# Designing a minibinder against a Cro/C1-type HTH protein

The target is a bacterial protein containing a Cro/C1-type helix-turn-helix (HTH) DNA-binding domain.

Target sequence: MTDVVALRKCIEDSGMTMVFISNKTGMLRETLYNRLSDKKSDFKASEIIKLSDVLGLSNKERDAIFFANESELNSRTEDEAKEVV

Starting minibinder: EEEEEEEDRNMRSPRQVARFFRRHLDIIERRLRRGAREIRIIREIVEEGIIPDAREARARMPDPEDRRRAGRIIRGARRRYRRIIRAARRRAQ

Predicted structure:
Amino acid sequence: MTDVVALRKCIEDSGMTMVFISNKTGMLRETLYNRLSDKKSDFKASEIIKLSDVLGLSNKERDAIFFANESELNSRTEDEAKEVV
Amino acid sequence: EEEEEEEDRNMRSPRQVARFFRRHLDIIERRLRRGAREIRIIREIVEEGIIPDAREARARMPDPEDRRRAGRIIRGARRRYRRIIRAARRRAQ
């Protein structure tokens, strides 16, 4: 399951445009817009690899974004708040 | 909603082109403060993404005055971009 909010934040922080990402990944701009507007978007394995390379994601960041476990994600957020405080 | 608005809208006016450049170049400048290691990828992002996107938007504007104004905005943004790169290179040396 893709954490689309985290993915959009990563793209925004990169300064990349949809045109740039489309050209580098081979994904149509329409496909990118559709996947990013849908909270439960599914990306193909090839798309995940290319997006991760373009965005320079670490393995941890890639997994956190594209292989989010909804229960574990919510649990991690609560655990991090507890650990940090 | 922000995603739909951003996704749904290409730049259609000179004002939107100016806002687009301010937003992206501010981000680019912040990234380059981390050091010269990002200069190569930043140049690709700007030259292969940001600038072409704005030029395409300008080309699609039906009003000649809008196209002229967008053209001036793009030239100014390119000057700012070059200053940002030069400053980053100087800091790295």
């Amino acid at each position: 399951m893709t954490d689309v909010v985290a993915l959009r934040k990563c793209i925004e922080d990169s300064g990349m445009t949809m045109v740039f990402i489309s050209n580098k990944t081979g994904m149509l701009r329409e496909t990118l817009y559709n996947r990013l507007s849908d909270k439960k978007s599914d990306f193909k394995a090839s798309e995940i690899i290319k997006l991760s390379d373009v965005l320079g994601l670490s393995n941890k960041e890639r997994d956190a974004i594209f292989f989010a476990n909804e229960s574990e994600l919510n649990s991690r957020t609560e655990d991090e708040a507890k650990e940090v405080v | 909603e922000e995603e739909e608005e951003e996704e749904d809208r290409n730049m259609r006016s000179p004002r939107q082109v100016a806002r687009f450049f301010r937003r992206h170049l501010d981000i680019i400048e912040r990234r380059l403060r981390r050091g010269a290691r990002e200069i190569r990828i930043i140049r690709e992002i700007v030259e292969e993404g940001i600038i072409p996107d704005a030029r395409e938007a300008r080309a699609r504007m039906p009003d000649p005055e809008d196209r002229r104004r967008a053209g001036r905005i793009i030239r100014g943004a390119r000057r700012r971009y070059r200053r940002i790169i030069r400053a980053a290179r100087r800091r790295a040396q």

The site comprises the target's G15–M16–T17 loop and nearby helical residues, from R8 to S14 before it and from M18 to S37 after it. Every structure and outcome here comes from computation, and none reflects a measured affinity.

Each candidate is made from the running best, initially the starting design, and compared with it.

## Binder helices 2 and 3 around the target's loop

Q: What does I27->W, in binder helix 2, do?

A: It ranks far worse. Binder I27 rests against target D13 and G15, whereas the tryptophan version cannot be placed with confidence. Glycine has no side chain, so this contact lies close to the target's backbone, where a bulky ring may not fit.

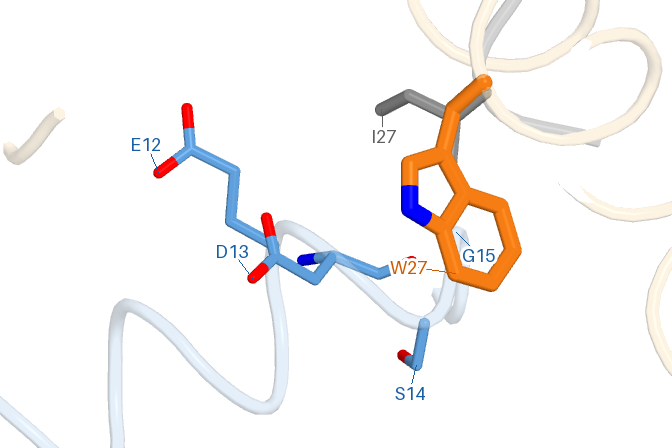
I27->W is overlaid on the earlier pose, with the old side chain gray, the new one orange and target E12, D13, S14 and G15 blue. Throughout, dashed lines are the polar contacts of just the one model drawn; the text goes by what most predictions agree on, which may be fewer bonds.

Q: How does E3->W in helix 1 fare together with H24->V in helix 2?

A: The pair is far less likely to bind, by the model. Binder E3 has no steady partner, and H24 only grazes target G15, M16 and T17. No reliable pose emerges afterward, a loss these light contacts do not readily explain.

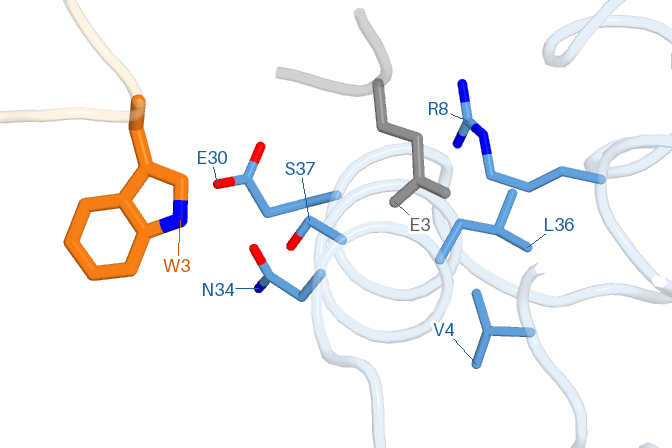
E3->W is laid onto the earlier pose, with target residues including R8, E30 and S37.

Q: Suppose E6->R in helix 1 accompanies I27->F. What follows?

A: The candidate comes out far behind in the prediction, with its placement uncertain. Binder E6 makes no lasting contact, while I27 meets target D13 and G15. Another aromatic ring may crowd that spot, but the charge reversal could also contribute.

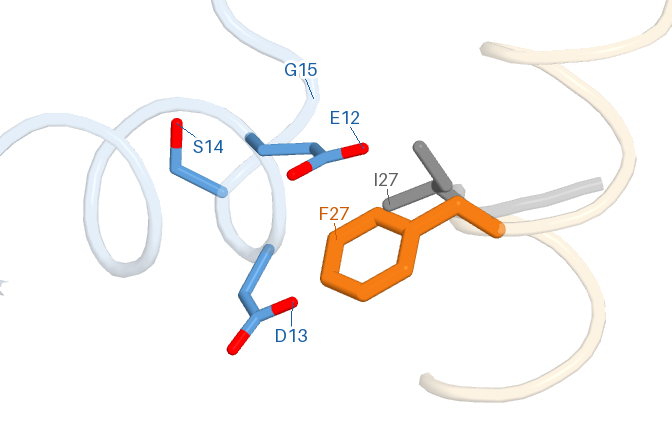
I27->F is superimposed on the earlier pose beside target E12 through G15.

Q: What is the effect of D53->L, in helix 3?

A: It is predicted to destabilize the complex greatly. Binder D53 lies against target V19, and with leucine the model finds no convincing arrangement. Leucine would ordinarily suit a valine neighbor, so this contact does not explain the result.

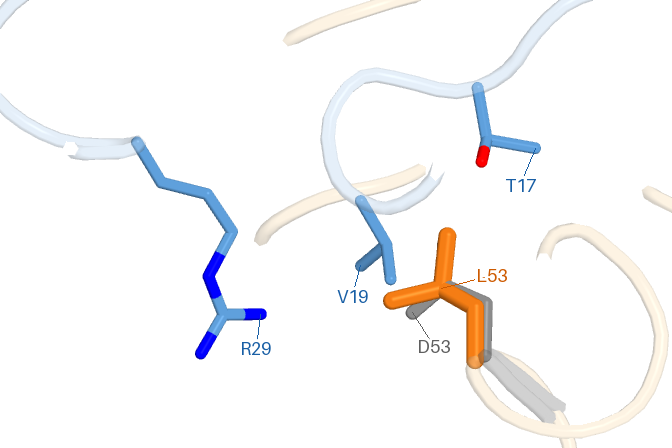
D53->L is shown on the earlier pose with target T17, V19 and R29.

Q: Where does E48->G, also in helix 3, rank?

A: It ranks worse. Binder E48 forms a salt bridge with target K24, whereas glycine merely brushes target V19, F20 and N23. Losing the charge pair is the likely cost, and glycine's flexibility may also loosen the helix.

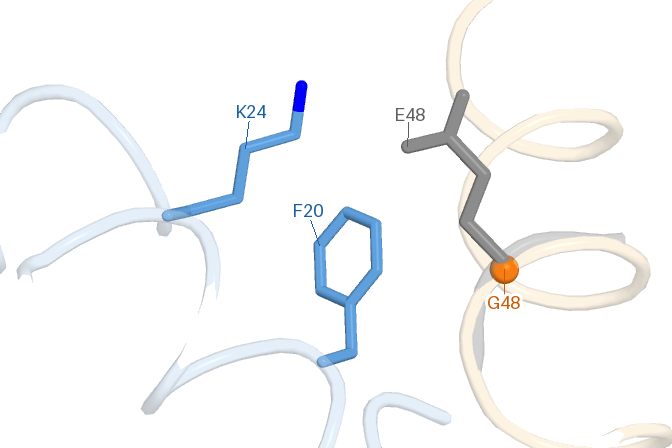
E48->G is shown with target F20 and K24.

Q: What comes of combining E3->M, I27->Y and, in helix 3, I45->V?

A: Binding is predicted to be much weaker, and no dependable pose remains. Binder E3 has no regular contact to lose, but I27 meets target D13 and G15, and I45 nestles against target M16 and F20. Tyrosine may be too large for its spot and valine too short, though their effects cannot be separated. The starting design remains the running best.

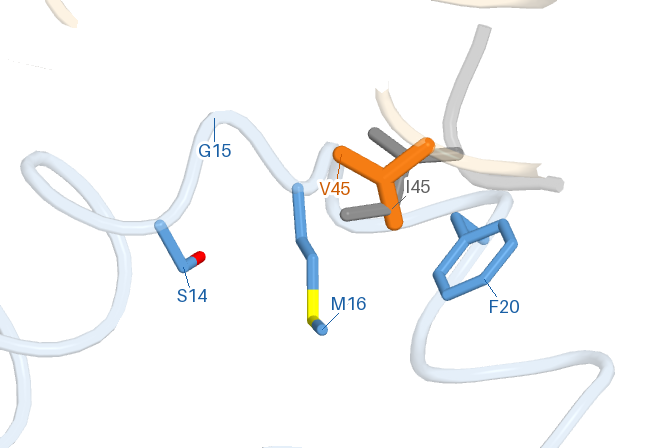
I45->V is shown with target S14, G15, M16 and F20.

## Binder helix 1 and the face of helix 3

Q: How does E5->L, in helix 1, compare?

A: It comes out ahead in the prediction. Binder E5 has no steady contact, but leucine settles against target R8 and E12, and binder E4 now reaches target E12 too. Charged side chains have nonpolar stems, which probably offer leucine a useful surface. L5 is carried forward in the new running best.

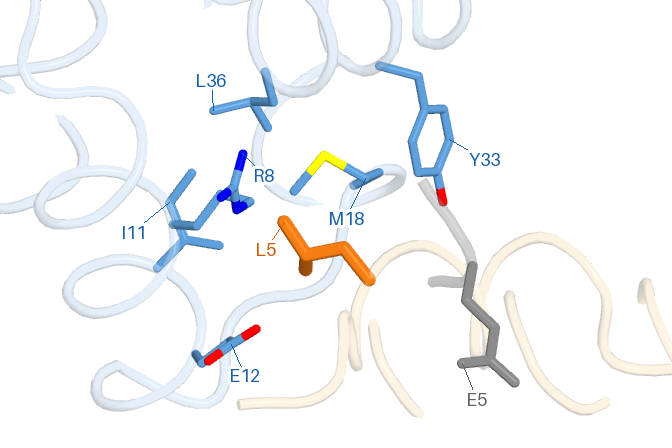
E5->L is shown near target R8, I11, E12 and Y33, with the old binder laid onto the new pose.

Q: What happens with I41->Q, E44->K and G49->A, all in helix 3?

A: This candidate ranks far worse and has no trustworthy pose. In the running best, binder I41 skims target F20, E44 leans on that ring and pairs with target K24, and the backbone of G49 hydrogen-bonds to target T17. Lysine could repel target K24, and alanine could disturb the close backbone approach, but neither is tested alone.

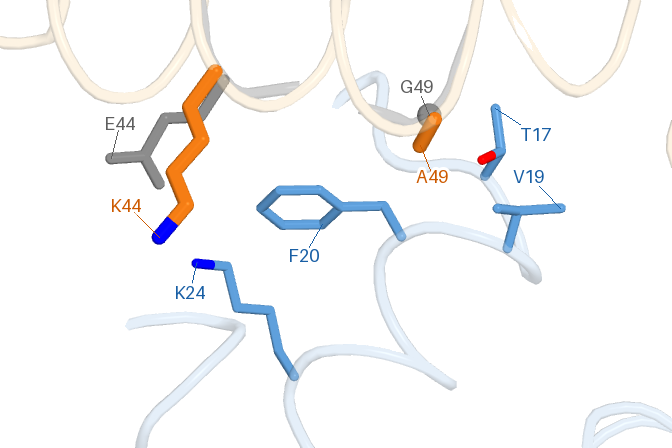
G49->A and E44->K are overlaid on the earlier pose with target T17, V19, F20 and K24.

Q: What does D53->A do to the running best?

A: By the model, binding becomes far less likely. Binder D53 touches target V19, while alanine finds no consistent partner. The pose shifts, and binder L5 loses its contact with target E12. In this design, the aspartate seems to help hold the binder's overall position.

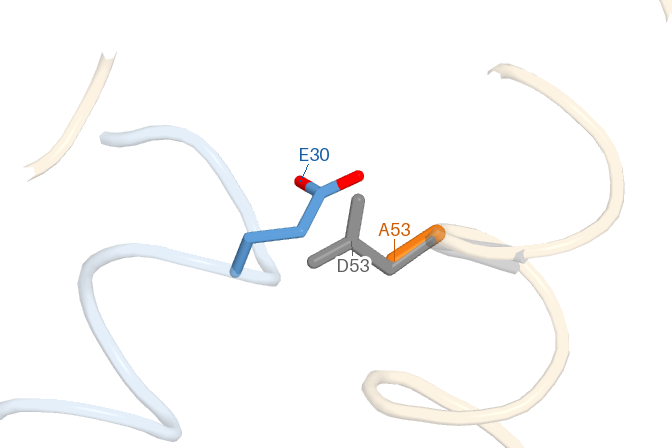
D53->A is shown with target E30, the old binder laid onto the new pose.

Q: How do N10->E in helix 1, E44->N and I45->A fare together?

A: They fall far behind in the prediction, leaving the placement unresolved. Binder N10 has no stable contact, but E44 and I45 together cover target M16, F20 and K24. Asparagine cannot keep the salt bridge, and alanine offers little nonpolar surface, so both are plausible causes.

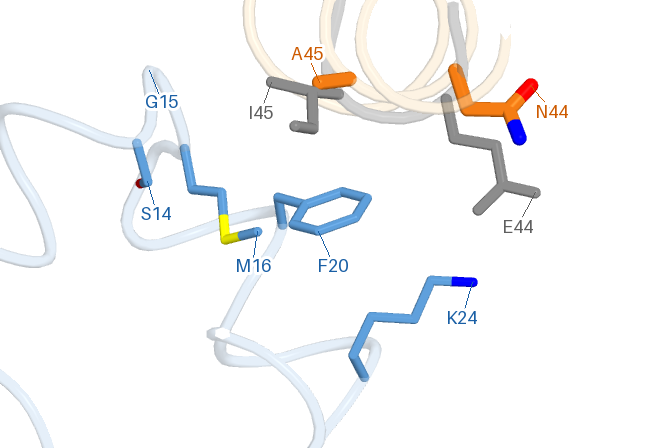
I45->A and E44->N are set on the earlier pose near target M16, F20 and K24.

Q: What is the result of L5->E and I45->V together with F20->Q in binder helix 2?

A: The model expects much weaker binding and settles on no clear pose. Binder L5 had rested on target R8 and E12, binder F20 on target T17, and binder I45 on target M16 and F20. Each mutation reduces nonpolar surface at a contact, and the first undoes the earlier gain, so the cost may be shared.

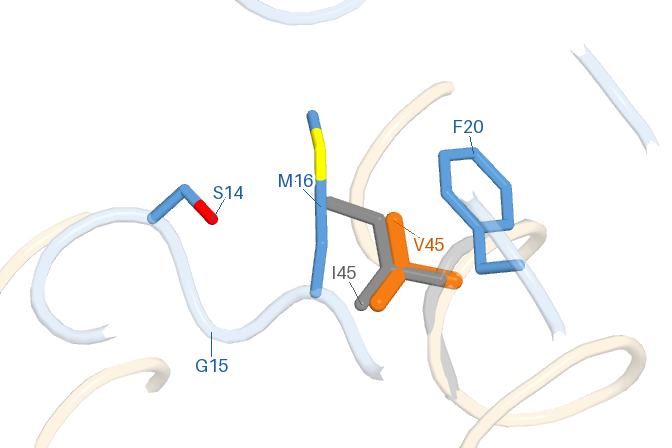
I45->V is laid onto the earlier pose beside target S14, G15, M16 and F20.

Q: Where does L5->Y land on its own?

A: It ranks far worse. Leucine's contacts with target R8 and E12 give way to a glancing touch between tyrosine and target L28. The binder shifts, and its E4 leaves target E12. Position 5 appears to suit a compact aliphatic side chain better than a long, polar-tipped ring.

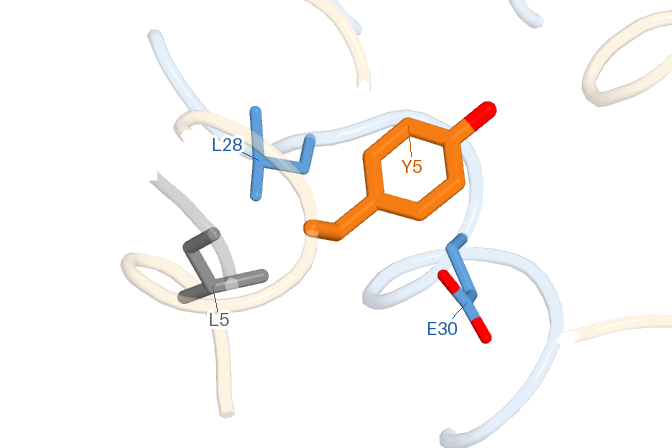
L5->Y is shown with target L28 and E30, the old binder superimposed on the new pose.

## Contacts across binder helices 1 to 3

Q: What does I27->G do when paired with E56->R in helix 3?

A: The pair is predicted to destabilize the complex severely, and the pose becomes uncertain. In the running best, binder I27 sits against target G15, and E56 forms a salt bridge with target R29. Glycine removes the packing side chain, while arginine would put like charges together. Either could account for the loss.

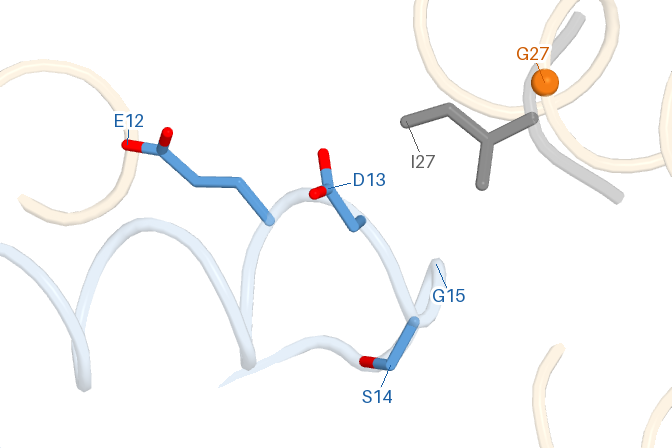
I27->G is overlaid on the earlier pose next to target E12 through G15.

Q: How does the combination of E4->T, L5->Y and I45->L compare?

A: It is far less likely to bind, by the model, which offers no firm placement. Beforehand, binder E4 touches target E12 despite their like charges, L5 meets target R8 and E12, and I45 meets target M16 and F20. Since L5->Y is very costly alone, this says little about the other two mutations.

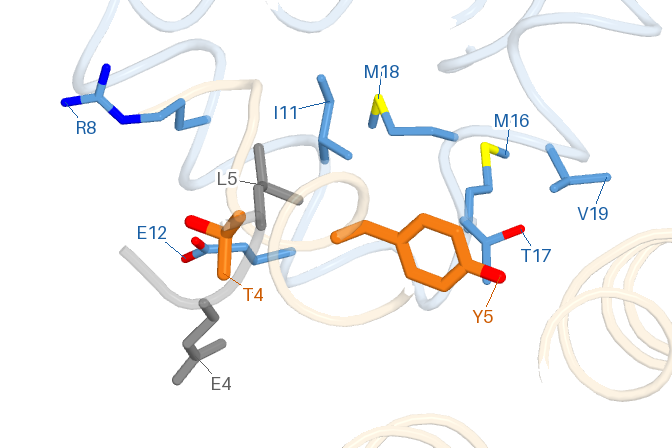
L5->Y and E4->T are placed on the earlier pose, with target residues including R8, I11 and E12.

Q: What follows from the binder mutations E3->K, F20->H and I27->Y?

A: The candidate ranks far worse and docks differently. Binder position 3 loses its faint touch on target R8, position 20 loses target T17, and neither finds a steady replacement. Binder Y27 trades target G15 for D13 and S14 and hydrogen-bonds to the backbone of target L55. New contacts evidently need not make up for a lost arrangement. The E5->L design stays the running best.

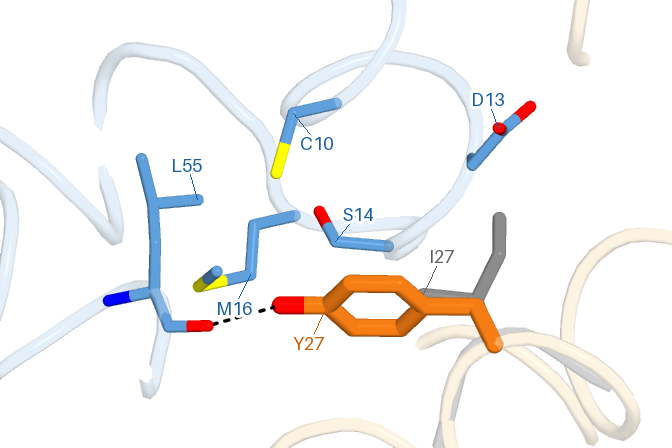
I27->Y is shown with target D13, S14 and L55, the old binder laid onto the new pose.

## The binder's N-terminal end and helix 3

Q: How do E1->S at the N-terminus, L5->I and I42->A in helix 3 fare?

A: Together they are predicted to bind more tightly. Binder E1 has no steady partner, whereas S1 makes a backbone hydrogen bond to target E12. Binder I5 keeps target R8 and E12 and adds Y33, while position 42 makes no lasting contact before or after. The added contacts plausibly secure helix 1, though no mutation can be credited alone. All three enter the running best.

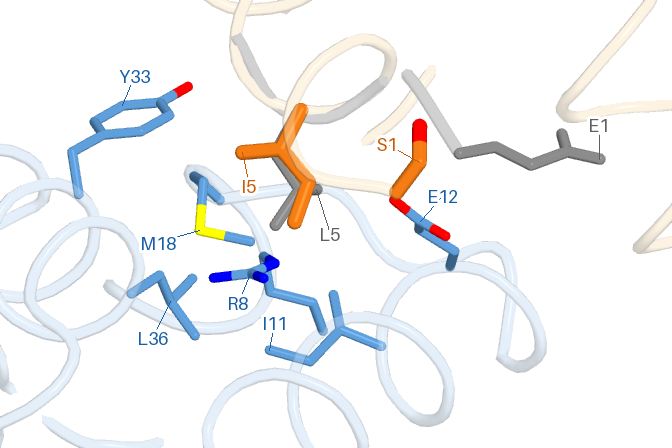
L5->I and E1->S are shown with target residues including R8, I11, E12 and Y33.

Q: What happens when D8->E in helix 1 is combined with D53->A?

A: The pair comes out ahead in the prediction, and both mutations are kept. Binder D8 has no steady contact, but E8 lies against target T17 and M18 and hydrogen-bonds to the backbone of M18 and V19. Glutamate's extra methylene probably supplies the reach. Binder A53 only grazes target V19, where D53 had rested, and binder G49 picks up a backbone hydrogen bond to target T17.

D53->A alone was very costly earlier. The E8 contacts may compensate, but the running best has also changed since then, so this remains an inference.

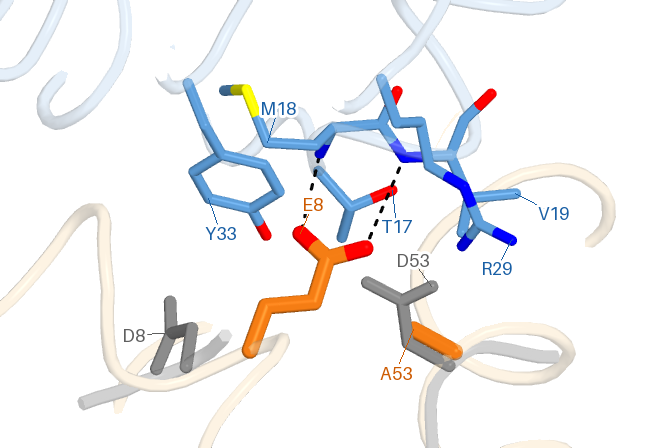
D8->E and D53->A are shown with target T17, M18, V19, R29 and Y33.

## The whole interface

The best design overall carries E1->S, E5->I, D8->E, I42->A and D53->A. It ranks far better than the start, and its interface is predicted with confidence.

Final sequence: SEEEIEEERNMRSPRQVARFFRRHLDIIERRLRRGAREIRIAREIVEEGIIPAAREARARMPDPEDRRRAGRIIRGARRRYRRIIRAARRRAQ

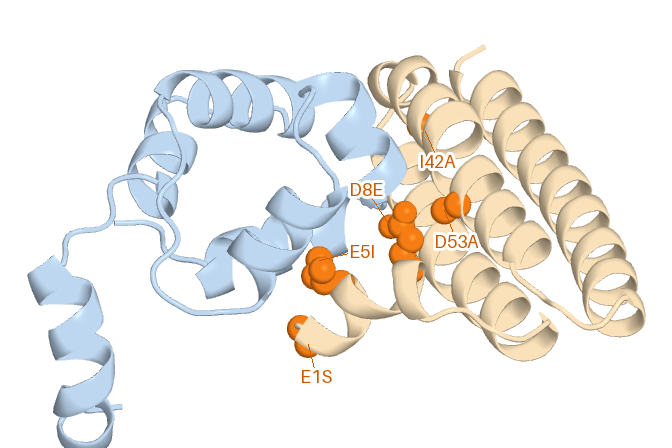
The final complex has the target in pale blue, the binder in pale orange and the side chains that differ from the start as orange spheres.

## What this target wants from a binder

On binder helix 1, the predictions favor a branched aliphatic side chain at position 5, where isoleucine finally rests against target R8, I11, E12 and Y33. The best design also has glutamate at position 8, reaching the backbone of target M18 and V19. Binder S1 hydrogen-bonds to target E12, and binder R9 forms a salt bridge with target E30.

Around the target's loop, the favored designs keep their original residues. Binder F20 and I50 supply nonpolar surface for target T17, which also meets the backbone of binder G49. Binder H24 and I27 cover target G15, and R31 hydrogen-bonds to the backbone of target S14. On helix 3, these designs retain hydrophobic I45 against target M16 and F20, acidic E44 and E48 opposite target K24, and E56 opposite target R29.

The predictions disfavor tryptophan at binder position 27, tyrosine at 5 and glycine at 48. Other aromatics or glycine at 27, smaller residues at 45, polar replacements at 20 and positive charges at 44 or 56 also look unfavorable, though they appear only in combinations. Replacing binder D53 calls for caution, since alanine there is part of a favored design only alongside S1, I5, E8 and A42.